User: The target is a bacterial YCII-related domain-containing protein.

Target sequence: MLYVLHAYDFTDEQALDRRLAARPHHFEGARQLKANGHFVMGGALLSPEGTMIGSMMVVDFEHEQALRQWLDAEPYVTGQVWEKIDIKPFRQADI

Starting nanobody, numbered sequentially like the target: QVQLVESGGGSVQAGGSLRLSCAASGNTLFVHIMGWFRQAPGKEREGVAALDEILGRTYYADSVKGRFTVSLDNAKNTVYLQMNSLKPEDTALYYCAASKTIFIGRLPTAEEVDYWGQGTQVTVSA

Predicted structure:
């Protein structure tokens, strides 16, 4: 099942530093998700000024429990980069 | 839709204890945070305690830390609030709350709650 995730970073003065510190591990995790067929797409959400304020990901897991296990280990969660995470089941349009 | 049903409210004297329960039913898929808010007369709703099931973390308002404990029975979709060492200032209408958004390191605000219970009254006399 596809899931769409919208995550928003903490807004404290050190939040961007934590994101930059965690980013190499986040990218390695995303590469592993892709190699295992779990990653569809993702990237940074930007403010109108072009600063990173969050992330969007579309991921493919068989069930919610697998998604939860992945998210528990996600470097942006463990590194306190993401403050708010909204997850919905997702159906891609057939076009 | 998610329905939340609270129980366990009542009247106690200061220093007493109460345990609130909230049973969740309906489509609880992607309900990740469950917790408790309270509203005293003439005041805004304030967050009391919340539990994030995914990360196994609990969050408390400073005014209740060390006195209140939130817990979850996943098998019953039921969240509990154990309230010890109750004070008159704990008198309020207590609401069960649930959110589909995961919050890291803090309680949700009332505006960030997706589902509310009807509330259960807790009254603490001096």
């Amino acid at each position: 099942m596809l899931y769409v995730l919208h995550a928003y970073d903490f807004t404290d003065e050190q939040a961007l530093d934590r994101r930059l510190a965690a980013r190499p591990h986040h990218f390695e995790g995303a590469r592993q998700l892709k190699a295992n067929g779990h990653f569809v797409m993702g990237g940074a959400l930007l403010s109108p000024e072009g600063t990173m304020i969050g992330s969007m990901m579309v991921v493919d897991f068989e069930h919610e429990q697998a998604l939860r296990q992945w998210l528990d280990a996600e470097p942006y969660v463990t590194g306190q980069v993401w403050e708010k995470i909204d997850i919905k089941p997702f159906r891609q349009a057939d076009i | 839709q998610v329905q939340l049903v609270e129980s366990g409210g009542g009247s106690v004297q200061a220093g007493g204890s109460l345990r609130l329960s909230c049973a969740a039913s309906g489509n609880t898929l992607f309900v990740h945070i469950m917790g408790w808010f309270r509203q005293a007369p003439g005041k805004e709703r304030e967050g009391v305690a919340a539990l994030d099931e995914i990360l196994g973390r609990t969050y408390y308002a400073d005014s209740v830390k060390g006195r209140f404990t939130v817990s979850l029975d996943n098998a019953k979709n039921t969240v509990y609030l154990q309230m010890n060492s109750l004070k008159p200032e704990d008198t309020a209408l207590y609401y069960c709350a649930a959110s589909k958004t995961i919050f890291i390191g803090r309680l949700p605000t009332a505006e960030e709650v997706d589902y509310w219970g009807q509330g259960t009254q807790v009254t603490v006399s001096a």

Expert: However plausible, the structures and binding effects here are computed, not measured.

User: What do I54->V and T101->R do to the nanobody?

Expert: Predicted binding is about the same, so the starting design remains the parent. In CDR2, valine keeps isoleucine's contact with target R68. In CDR3, T101 rests against target K84, whereas arginine reaches target D86 but brings its positive charge near that lysine, effects that may cancel. Binder F30 also loses target Y3.

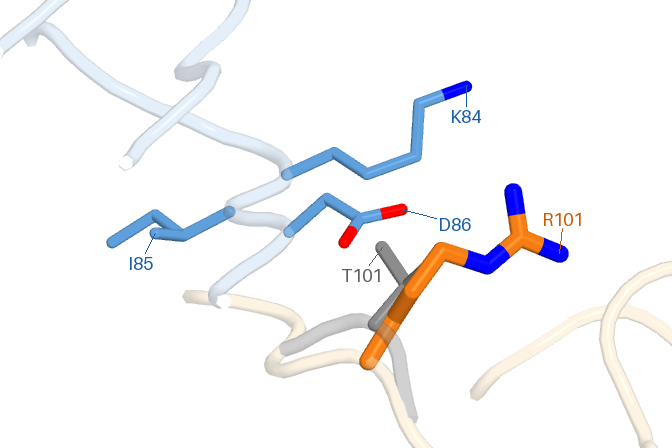
T101->R near target K84, I85 and D86, with the old side chain gray, the new one orange and the target blue. The close-ups each come from a single predicted structure, whose polar contacts are dashed; the text goes by what most predictions agree on, which may be fewer bonds.

User: What about F103->I with E111->D, both in CDR3?

Expert: This variant is predicted to bind better and becomes the parent. Isoleucine lies against target K84, as phenylalanine did, and neither acid at 111 holds a steady contact. Binder E112 gains a salt bridge to K84, I104 trades target F10 for V77, and L55 leaves target D72. A smaller residue at 103 may let the loop settle differently, though neither substitution is isolated.

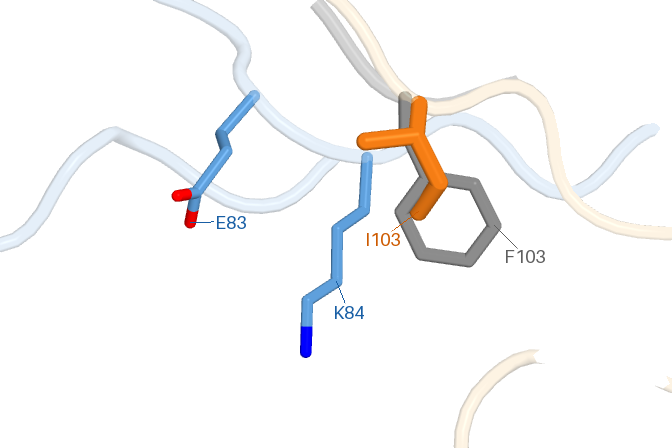
F103->I beside target E83 and K84.

User: And I104->V with G105->N, in the same loop?

Expert: The modelled interface deteriorates, and the parent stays. Valine keeps the backbone hydrogen bond to target E83 but gives up V77 and I85 for W82. G105 only grazes target F10, while asparagine hydrogen bonds to target Q80. That bond may not repay the shorter hydrophobic reach at 104 or the loss of glycine's flexibility.

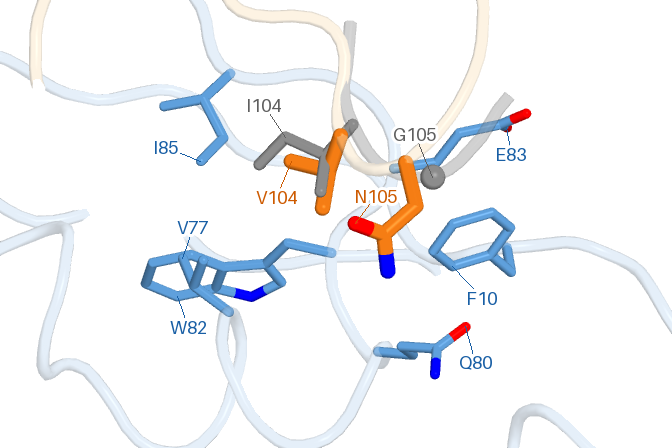
I104->V and G105->N with target F10, V77, Q80, W82, E83 and I85.

User: How do I102->V and E112->I fare in CDR3?

Expert: They are computed to be strongly unfavorable and are dropped. In the parent, I102 forms a backbone hydrogen bond with target strand residue I85, and E112 pairs with target K84. Isoleucine cannot form that salt bridge, but the variant cannot be placed reliably on the target, so its contacts offer no explanation.

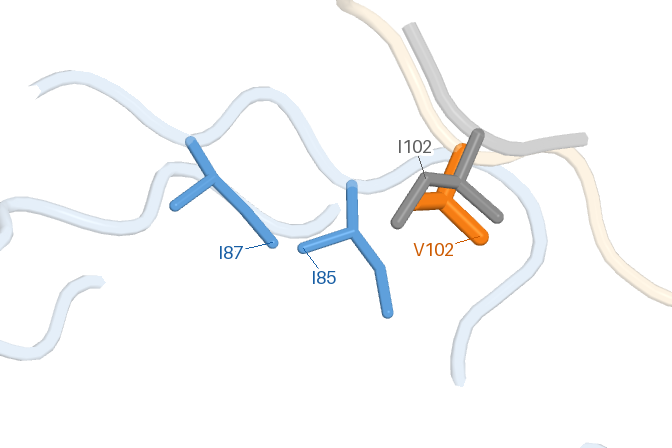
I102->V with target I85 and I87.

User: What does L29->A do in CDR1?

Expert: The modelled interaction gets stronger, making this the new parent. Leucine presses against E64 on a target helix, and alanine only brushes it. With no new contact to explain the gain, one inference is that a bulky hydrophobic group suits this acidic neighbor poorly.

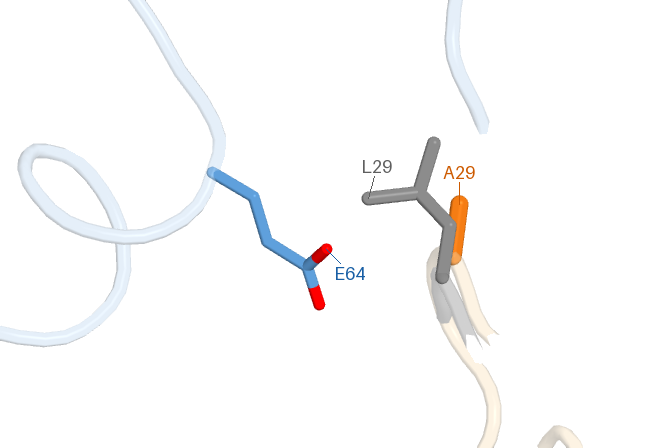
L29->A beside target E64.

User: How about I54->L and I103->L?

Expert: The variant is inferior by the score and is set aside. Binder residue 54 shifts from target L71 and V77 to R68, while 103 stays against target K84. Binder I104 exchanges target V77 and I85 for F10. Leucine matches isoleucine in size, so branching may matter at either position.

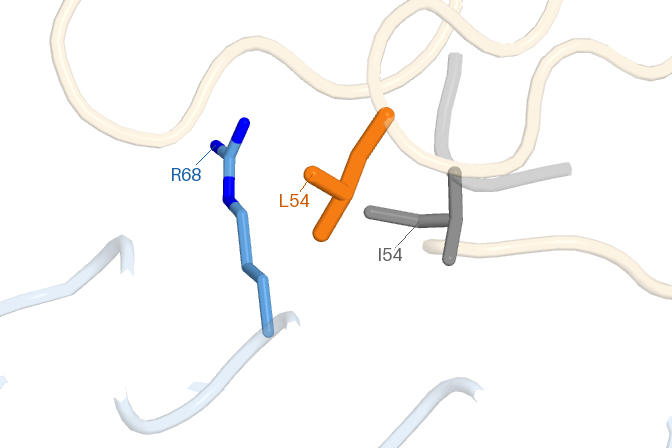
I54->L near target R68, with the old binder overlaid on the new pose.

User: What happens with T28->L and H32->Y in CDR1?

Expert: The modelled interface improves, and both carry forward. T28 has no stable partner, and leucine just skims target R68. H32 hydrogen bonds to R68, whereas tyrosine lies against it and hydrogen bonds to target E64. Binder V31 gains a backbone hydrogen bond to R68, while contacts shift around CDR3. Tyrosine's ring and hydroxyl plausibly suit these two helix residues, although the gain belongs to the pair.

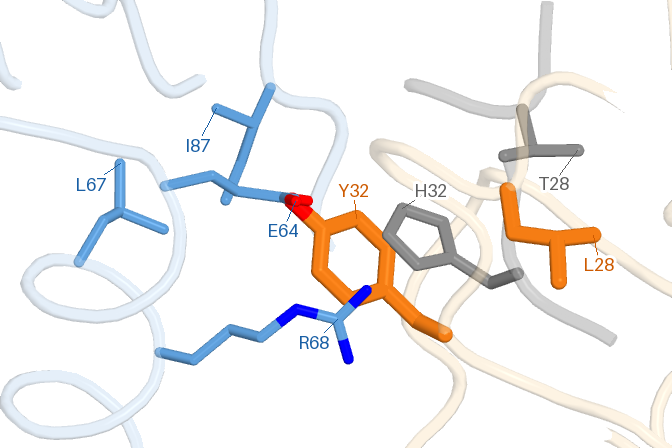
H32->Y and T28->L with target E64, L67, R68 and I87.

User: And E53->Q in CDR2 with T109->R in CDR3?

Expert: Predicted binding hardly changes, so neither is kept. Glutamine reduces E53's salt bridge with target R68 to a light touch. T109 has no steady contact, and arginine puts a like charge near target K84. Both look electrostatically costly, and the contacts don't explain the tolerance, unless binder I104's new contact with target W82 compensates.

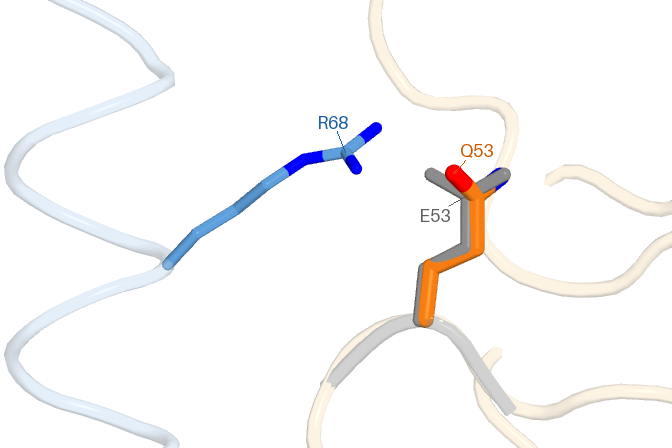
E53->Q beside target R68.

User: What if E53->Q comes with V113->I?

Expert: The variant is level with the parent by the score and is not adopted. The bridge to target R68 disappears again, and CDR3 position 113 has no lasting target contact with either side chain.

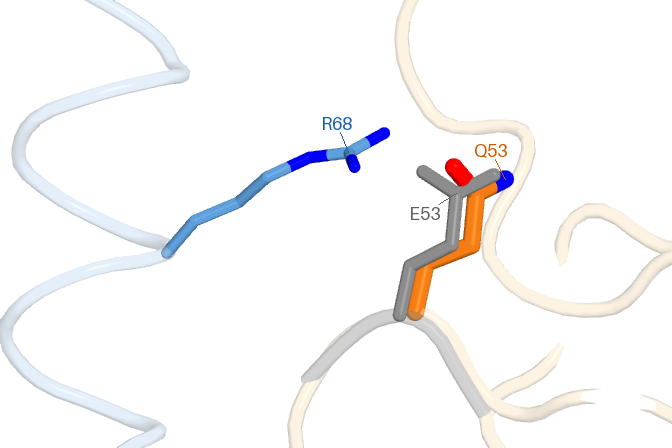
E53->Q near target R68.

User: What about Y32->E in CDR1 and D52->N in CDR2?

Expert: This variant is predicted to bind far worse and is discarded. Glutamate loses tyrosine's contacts and sets a negative charge beside target E64. Binder F30 and V31 lose their backbone hydrogen bonds to the helix, and E53 loses its salt bridge. Position 52 has no steady contact before or after, so repulsion at 32 is the likelier, though unproven, cause.

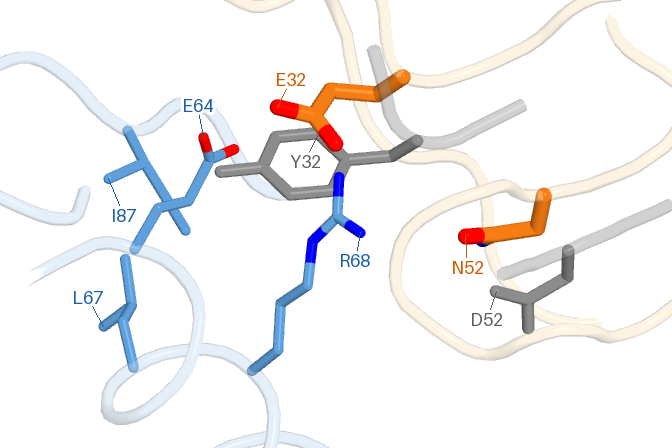
Y32->E and D52->N with target E64, L67, R68 and I87.

User: How do F30->L in CDR1 and R106->K in CDR3 compare with the parent?

Expert: The modelled interaction gets much weaker, so the parent stands. F30 spans target Y3, E64, I87 and P89, but leucine reaches only E64 and P89. Binder Y32 also loses its hydrogen bond to E64. Since lysine preserves arginine's salt bridge with target E83, the missing ring is the more plausible explanation.

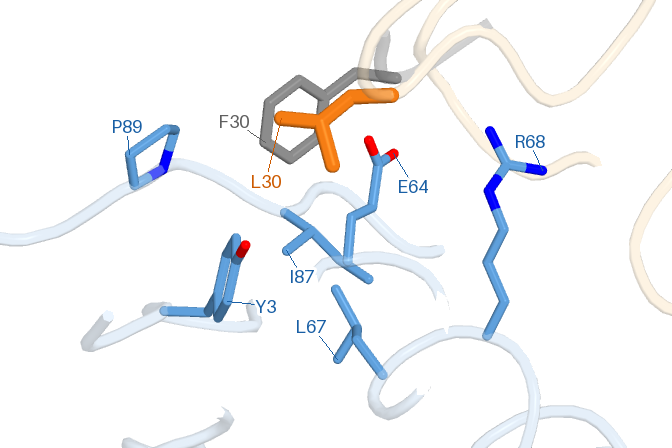
F30->L among target Y3, E64, L67, R68, I87 and P89.

User: And F30->A with I103->P?

Expert: The pair is computed to be highly unfavorable and is not retained. Alanine makes only faint contact with target I87 and P89, and binder V31, Y32 and E53 lose their previous interactions with target R68. Proline loosens the contact with target K84 and may constrain the backbone along that strand. Either substitution could be responsible.

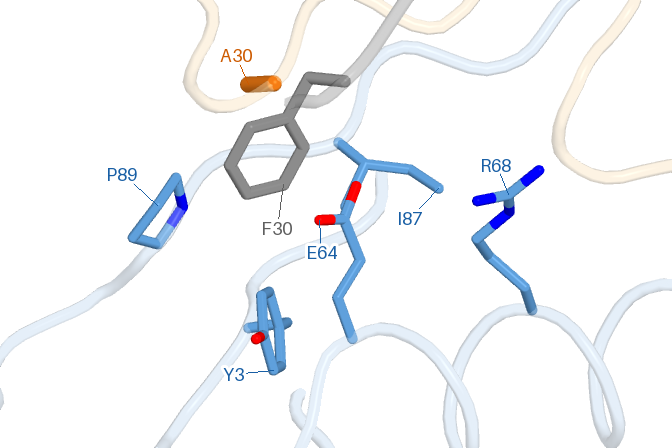
F30->A with target Y3, E64, R68, I87 and P89.

User: What does I54->V do alone?

Expert: The modelled interface is about as good, and the parent is unchanged. Valine keeps target L71 but lets go of R68, while binder L55 picks up target D72. A smaller beta-branched side chain appears sufficient here.

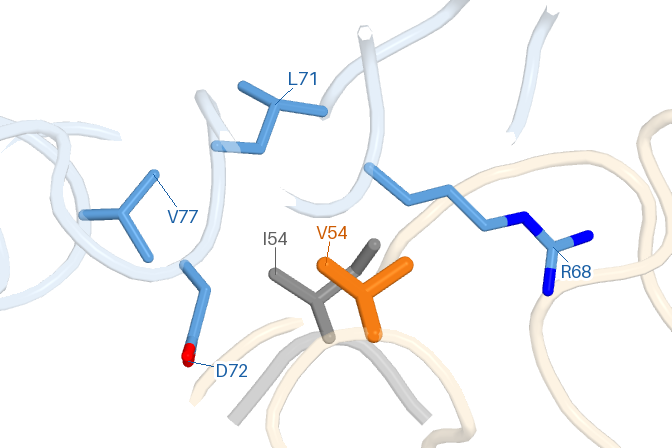
I54->V with target R68, L71, D72 and V77.

User: And E53->Q alone?

Expert: It is computed to be essentially neutral, so E53 stays. The salt bridge to target R68 again fades to a glancing contact. It seems to contribute little, perhaps because pairing the charges only just repays the cost of stripping away their water.

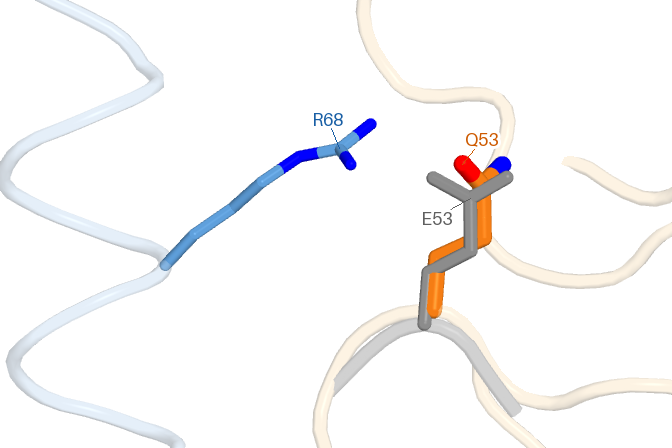
E53->Q next to target R68.

User: What about F30->S with I102->E?

Expert: The variant is far inferior by the score and goes no further. Serine merely brushes target E64, losing phenylalanine's broad contact and its backbone hydrogen bond. Glutamate at 102 keeps both the backbone bond and the contact with target I85, though it places a charge by a hydrophobic residue. Losing the ring probably matters, but 102 may contribute.

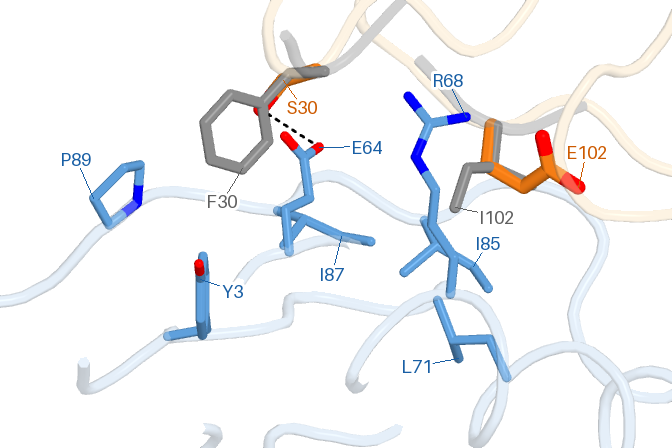
I102->E and F30->S with target Y3, E64, R68, L71, I85, I87 and P89.

User: How does E53->Q fare with L55->Y in CDR2?

Expert: The modelled interface deteriorates sharply, and the parent is retained. Glutamine gives up the bridge to target R68 as before. L55 rests on target V77, and tyrosine adds contact with target D72 and a hydrogen bond to the backbone of L71, but binder I54 loses L71. Because E53->Q alone is neutral, tyrosine is the probable cause, its bulk perhaps displacing the loop.

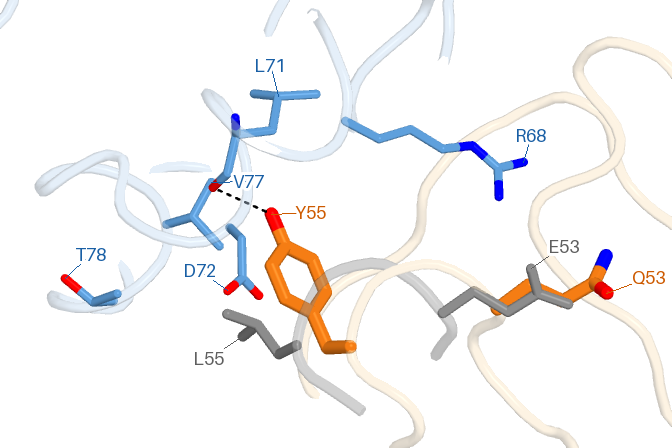
L55->Y and E53->Q with target R68, L71, D72, V77 and T78.

User: Which design is best overall?

Expert: The one carrying T28->L, L29->A, H32->Y, F103->I and E111->D. It is predicted to bind far better than the start, with moderate confidence in the modelled interface.

Its sequence: QVQLVESGGGSVQAGGSLRLSCAASGNLAFVYIMGWFRQAPGKEREGVAALDEILGRTYYADSVKGRFTVSLDNAKNTVYLQMNSLKPEDTALYYCAASKTIIIGRLPTADEVDYWGQGTQVTVSA

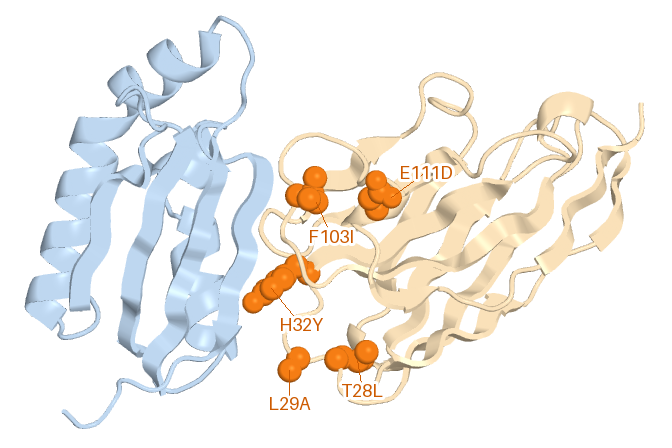
The final complex, with the target pale blue, the binder pale orange and side chains that differ from the start as orange spheres.

User: What does this target want from a binder?

Expert: In CDR1, the predictions favor an aromatic ring at 30 covering target Y3, I87 and P89, a small residue at 29, and tyrosine at 32 engaging target E64 and R68. In CDR2, they favor isoleucine or valine at 54 against target L71 and leucine at 55 against V77, while the charge at 53 is dispensable.

In CDR3, they favor isoleucines at 102 to 104, with 102 and 104 making backbone hydrogen bonds to target I85 and E83. Binder R106 and E112 complement the charges of target E83 and K84.

They argue against shrinking 30, an acid at 32, tyrosine at 55 and proline at 103. Most of these preferences come from paired substitutions, so individual contributions remain uncertain.